# Fitting a nanobody to a DUF4907 domain

The site on this DUF4907 domain-containing protein from Chitinophagaceae mixes hydrophobic side chains with a lysine, several amides and accessible backbone, spread over strands, a helix and loops. A binder has to cover the nonpolar surface without stranding polar groups away from water. Every structure and binding outcome here is a computed prediction, with no assay behind it.

Target sequence: MIFAVTQYYKHSNNNIVLNTRLTKSGWGYDIYVKGKLFITQDNIPSIIGNKAFKTEEDAKKIGNLMVLKMKQNQIPNITEQELDSCNITR

Starting nanobody (VHH, 122 residues): DVQLVESGGGSVQAGGSLRLSCAASGRTVDDLTIAWFRQAPGKEREFVVAIAPELGLTSYADSVKGRFTISVDNAKDTVYLQMNSLKPEDTAVYYCAASGLLSIKEEEYDYWGLGTQVTVSS

Numbering runs sequentially along each chain, not by an antibody scheme. In the starting model, the nanobody's CDR2 reaches target V33, K36, F38, M70 and the N73–I75 loop, while CDR3 lies against target L37–I39, M70, I75 and N77. All mutations are in the nanobody. Each trial is built on and compared with the reference, the best design so far, initially the starting sequence.

## 1. A52L

A52L is predicted to destabilize the complex severely. The CDR2 alanine only grazes target I75, and with leucine the nanobody has no reliable placement. A branched side chain may fit poorly here, though the contacts cannot establish that.

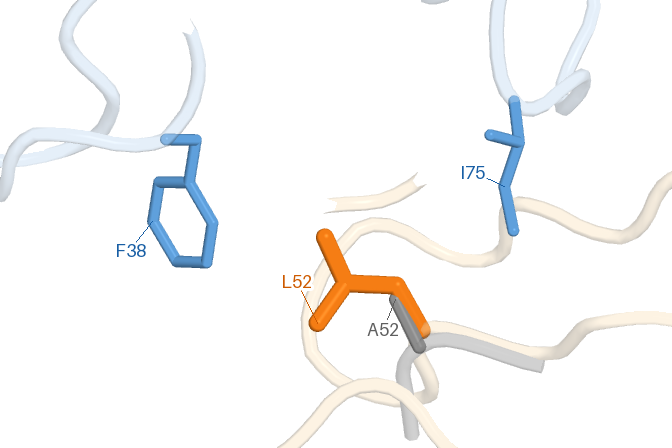
A52L, overlaid on the reference pose, by target F38 and I75, with the old side chain gray, the new one orange and target residues blue. Throughout, dashed lines are the polar contacts of just the one model drawn; a bond that most other predictions lack is treated as absent in the text.

## 2. A50Y/L57V/I104S

With A50Y/L57V/I104S, predicted binding is greatly reduced. In the reference, A50 brushes target I75, L57 rests against M70, N73 and Q74, and I104 meets N77. The variant enlarges the first and trims the other two, and its pose is too uncertain to apportion blame.

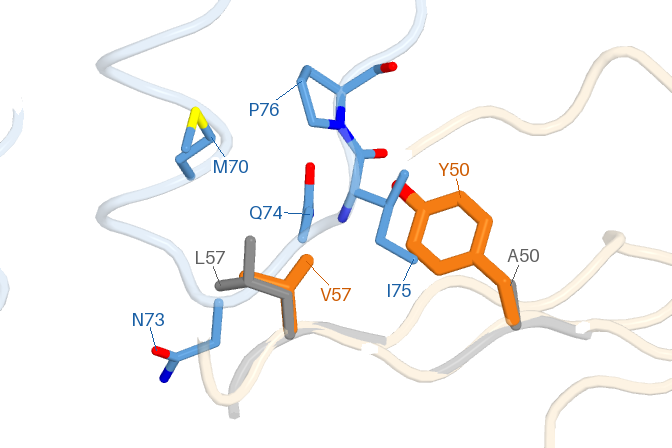
L57V and A50Y on the reference pose, with target M70 and N73–P76.

## 3. L57Q

L57Q is computed to be strongly unfavorable, and no dependable complex emerges. Glutamine is close to leucine in size but ends in an amide, suggesting that the surface formed by target M70, N73 and Q74 prefers a nonpolar partner despite its own amides.

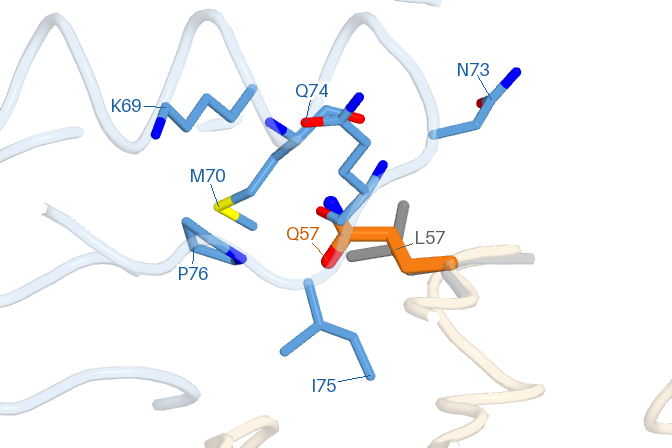
L57Q superposed on the reference, with target K69, M70 and N73–P76.

## 4. L55K/T58Q/I104V

The L55K/T58Q/I104V variant is predicted to bind far more weakly, with no settled orientation. Nanobody L55 normally covers target V33 and F38, T58 pairs its backbone with N73 and I75, and I104 contacts N77. Placing a charge on the V33/F38 patch is a plausible cost, but it is not tested separately.

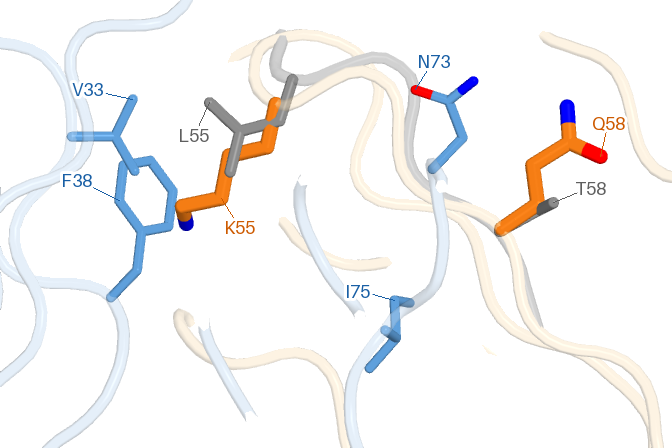
L55K and T58Q on the reference pose, with target V33, F38, N73 and I75.

## 5. L55S

L55S sharply reduces predicted binding and leaves the docking uncertain. Serine is too short and polar to cover target V33 and F38 as leucine does, so this hydrophobic contact probably helps anchor CDR2.

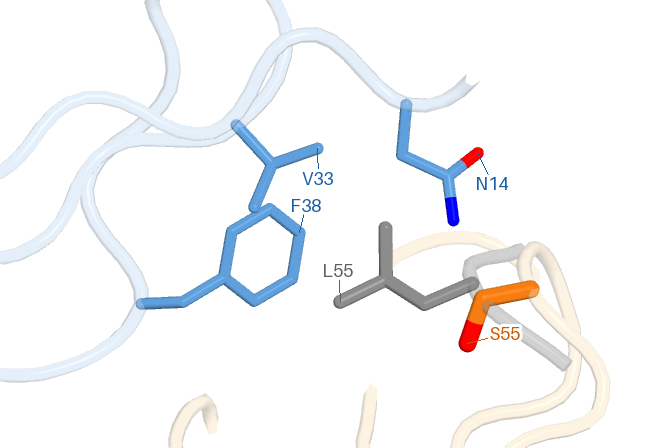
L55S overlaid on the reference, near target N14, V33 and F38.

## 6. D30N/T58V/L102K

D30N/T58V/L102K is computed to be highly unfavorable, and its pose is unresolved. Nanobody D30 has no persistent target contact, and T58 binds through its backbone. L102, in CDR3, forms a backbone hydrogen bond with target F38 and nestles among F38, I39, M70 and I75. A lysine in that greasy setting is the likeliest problem, although the mutations are confounded.

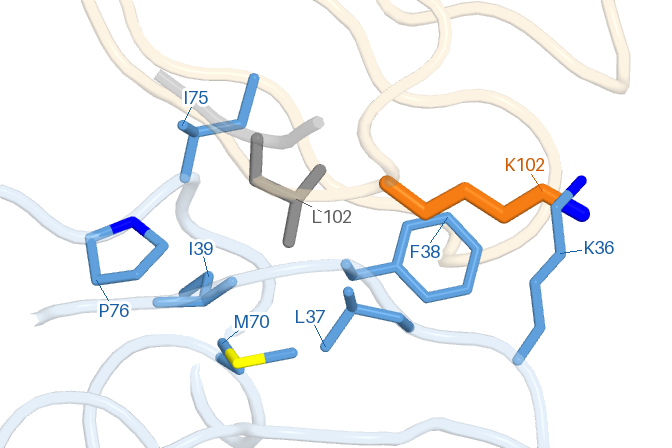
L102K on the reference pose, with target K36–I39, M70, I75 and P76.

## 7. L57R

L57R is predicted to destabilize the complex greatly, leaving no credible binding mode. Arginine has an aliphatic stem, but its length and charged tip apparently make it a poor substitute for leucine against target M70, N73 and Q74.

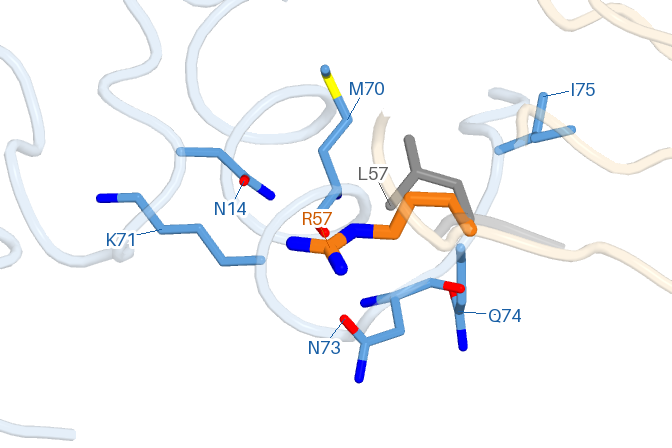
L57R superposed on the reference, with target N14, M70, K71 and N73–I75.

## 8. A52R/G56A/G100M

With A52R/G56A/G100M, predicted binding is improved, and this variant becomes the reference. R52 lies against target F38, where alanine only brushed I75, and nanobody E54 adds F38 packing to its salt bridge with target K36. A56 skims N73 as glycine did, while M100 loses glycine's slight contact with L37 and F38.

Better coverage of F38 may outweigh bringing R52 close to the like-charged K36, but no mutation can be credited alone. Since arginine fits here, size alone is unlikely to explain the leucine result in trial 1.

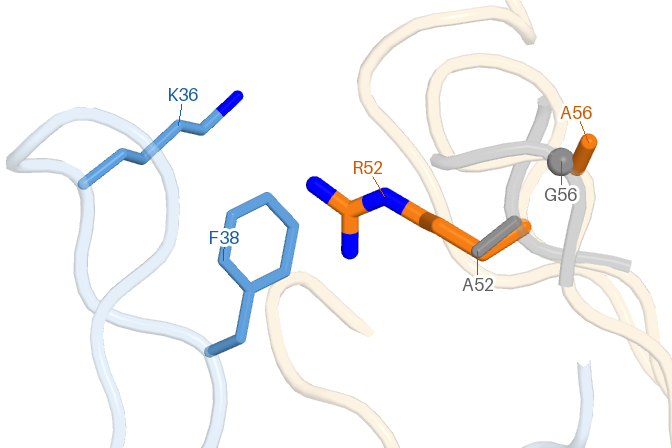
A52R and G56A, with target K36 and F38.

## 9. I51V/S59A/S103R

The I51V/S59A/S103R variant is predicted to bind much more weakly. All three positions touch target I75 lightly before and after; R103 also grazes T40, and nanobody L57 gains packing against I75. These small changes do not explain the loss.

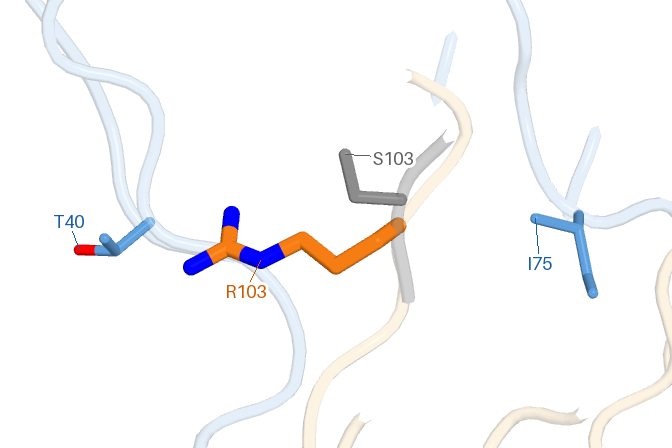
S103R, with target T40 and I75.

## 10. E54D/S99T/L101K

E54D/S99T/L101K is computed to be unfavorable. The shorter D54 loses the salt bridge to target K36 and most of the F38 contact. K101 gives up leucine's packing on L37 and F38, and position 99 stays out of steady contact. Nanobody L102 also loses its backbone bond to F38.

There are compensations: R52 no longer sits near target K36, L57 reaches I75, and S59 and K105 hydrogen-bond to the I75 backbone and S46 respectively. They seem insufficient to offset the loosened grip on the K36–F38 strand.

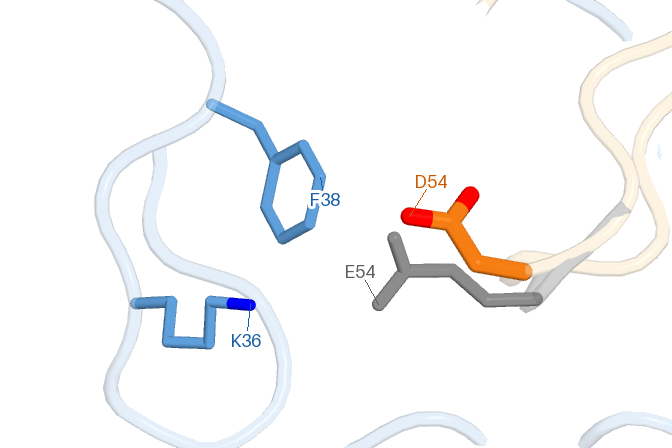
E54D, with target K36 and F38.

## 11. L57F

L57F greatly reduces predicted binding, and the nanobody cannot be placed with confidence. Phenylalanine is hydrophobic too, so the fit against target M70, N73 and Q74 probably depends on leucine's size and shape as well.

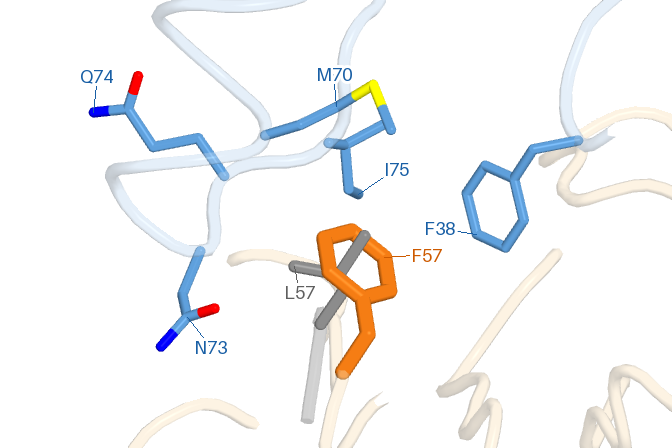
L57F, with target F38, M70 and N73–I75.

## 12. S59N

S59N is predicted to stabilize the complex and joins the reference. Where serine only skimmed target I75, asparagine hydrogen-bonds to its backbone, and nanobody L57 extends its packing to I75. The longer amide side chain plausibly reaches the backbone more easily, reinforcing the pairing made by neighboring T58.

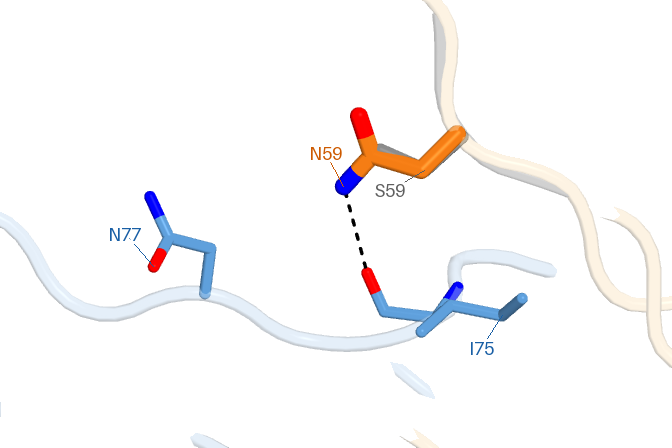
S59N, with target I75 and N77.

## 13. I51V/L57H/T58F

For I51V/L57H/T58F, predicted binding is drastically reduced and the pose is unreliable. I51 is peripheral to target I75, but L57 covers M70 and N73–I75, and T58 supplies the backbone pairing. Histidine at 57 is suspect given earlier substitutions there, though either companion mutation could contribute.

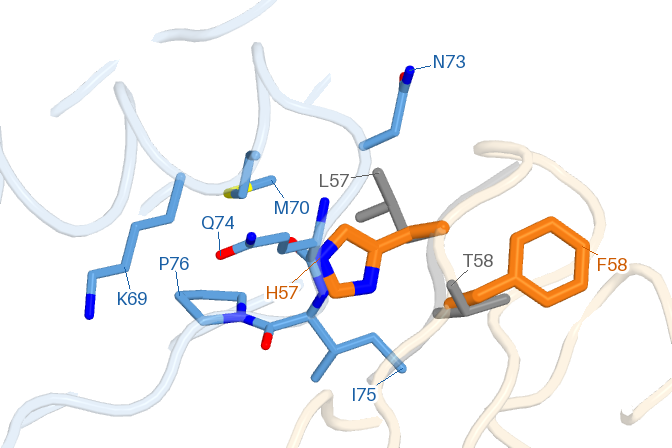
L57H and T58F on the reference pose, with target K69, M70 and N73–P76.

## 14. L57D

L57D is computed to be very unfavorable, with no well-defined complex. Aspartate removes the hydrocarbon surface facing target M70 and I75 and would presumably be costly to strip of water there.

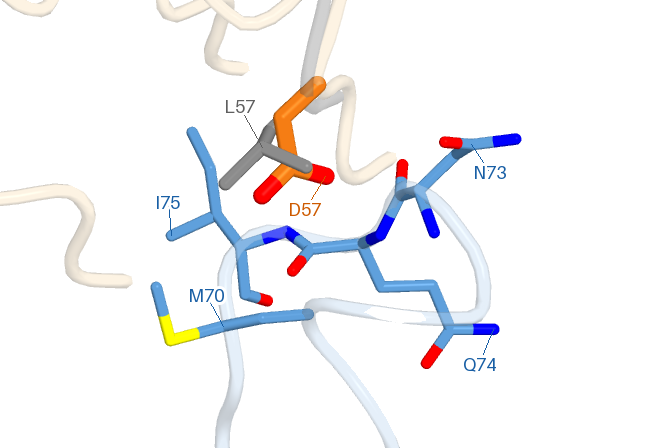
L57D overlaid on the reference, with target M70 and N73–I75.

## 15. D31E/E54F/L102I

The D31E/E54F/L102I variant is predicted to bind far more weakly. F54 cannot form the salt bridge with target K36 and only grazes F38, while CDR1 position 31 loses its faint K36 contact. I102 keeps the F38 backbone bond and packing on F38, I39 and M70, but no longer packs against I75. Either the lost charge pair or the altered shape at 102 could be responsible.

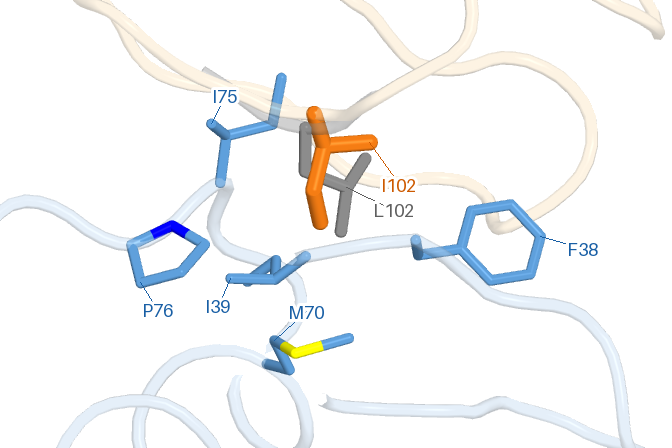
L102I, with target F38, I39, M70, I75 and P76.

## 16. L57H/S103F/K105Y

L57H/S103F/K105Y is predicted to destabilize the complex heavily, and no trustworthy pose remains. In the reference, CDR3 residue S103 just brushes target I75, and K105 brushes S46 and N77. The simultaneous loss of L57 from its M70 and N73–I75 contacts prevents any verdict on aromatics at 103 and 105.

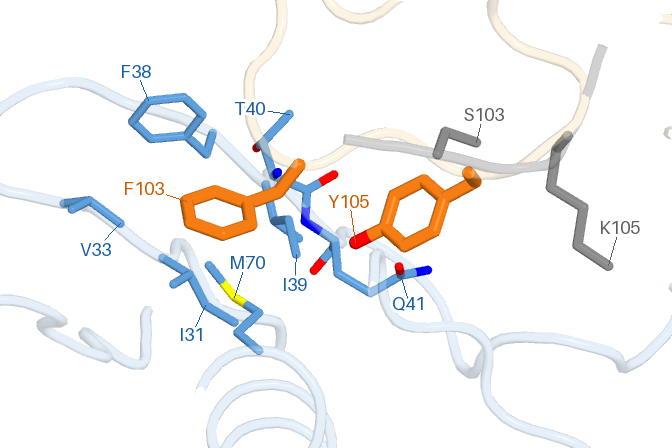
K105Y and S103F on the reference pose, with target I31, V33, F38–Q41 and M70.

## 17. R52L/T58L/L102Y

R52L/T58L/L102Y is computed to be strongly unfavorable, with the binding mode undetermined. It replaces the arginine lying on target F38, alters the residue paired with N73 and I75, and puts a phenol where L102 fits among F38, I39, M70 and I75. Crowding at 102 is possible, but leucine at 52 already fared badly alone.

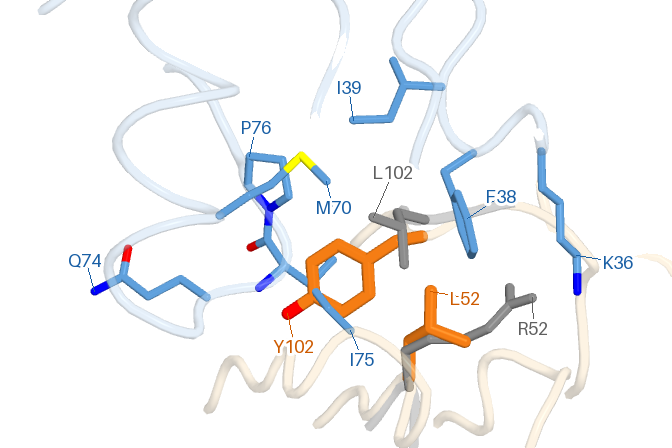
L102Y and R52L on the reference pose, with target K36, F38, I39, M70 and Q74–P76.

## 18. T58N

With T58N, predicted binding is essentially unchanged, and the reference keeps threonine. Asparagine preserves the backbone hydrogen bonding to target N73 and I75, consistent with a position that works mainly through its main chain.

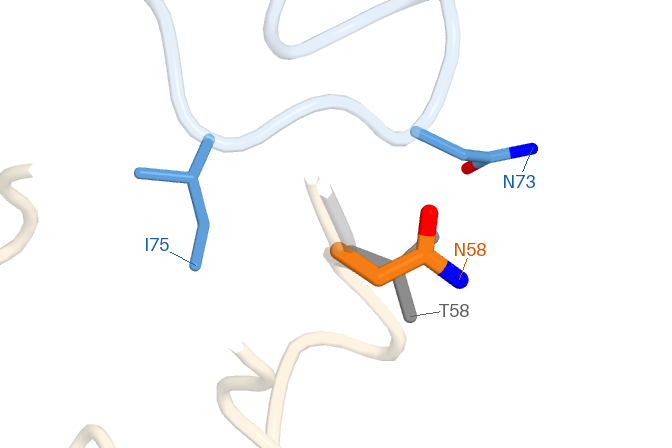
T58N, with target N73 and I75.

## 19. L57K

The L57K variant is predicted to bind much more weakly and has no convincing pose. Lysine's flexible, charged chain appears unable to replace compact leucine against target M70 and N73–I75.

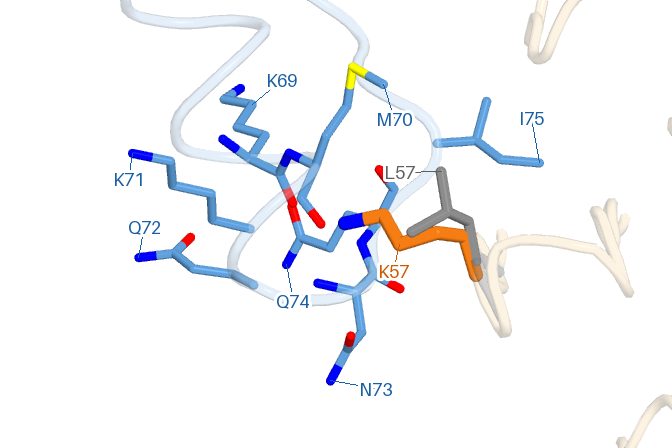
L57K superposed on the reference, with target K69–I75.

## The best design

The best design comes from trial 12 and carries A52R/G56A/S59N/G100M. It is predicted to bind far more tightly than the starting nanobody, with a confidently modelled interface.

Its sequence: DVQLVESGGGSVQAGGSLRLSCAASGRTVDDLTIAWFRQAPGKEREFVVAIRPELALTNYADSVKGRFTISVDNAKDTVYLQMNSLKPEDTAVYYCAASMLLSIKEEEYDYWGLGTQVTVSS

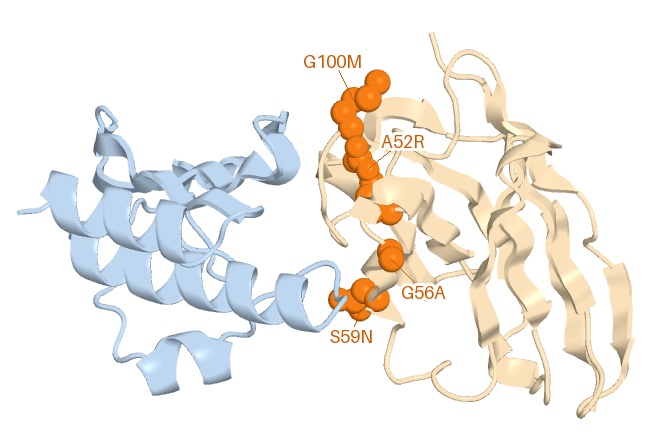
The whole final complex, with the target pale blue, the nanobody pale orange and side chains that differ from the start as orange spheres.

## What this target wants

The predictions favor leucines over the target's hydrophobic patches. The clearest case is nanobody L57, against target M70 and N73–I75, where amide, acidic, basic and aromatic replacements are each strongly unfavorable alone. L55 on V33 and F38 also appears to need nonpolar bulk. L101 on L37 and F38, L102 among F38, I39, M70 and I75, and I104 on N77 are worth keeping, though they were changed only in combinations.

Around that core, the models favor backbone pairing from position 58, with threonine or asparagine, and from 102, along with an asparagine at 59 that reaches the target I75 backbone. E54 seems suited in length and charge to target K36. R52 against F38 is favored in the company of A56 and M100, with its own contribution unresolved.

The predictions argue against leucine at 52, charge or rings at 57 and a small polar residue at 55. More tentatively, they discourage giving up the K36 salt bridge or putting lysines on the hydrophobic contacts.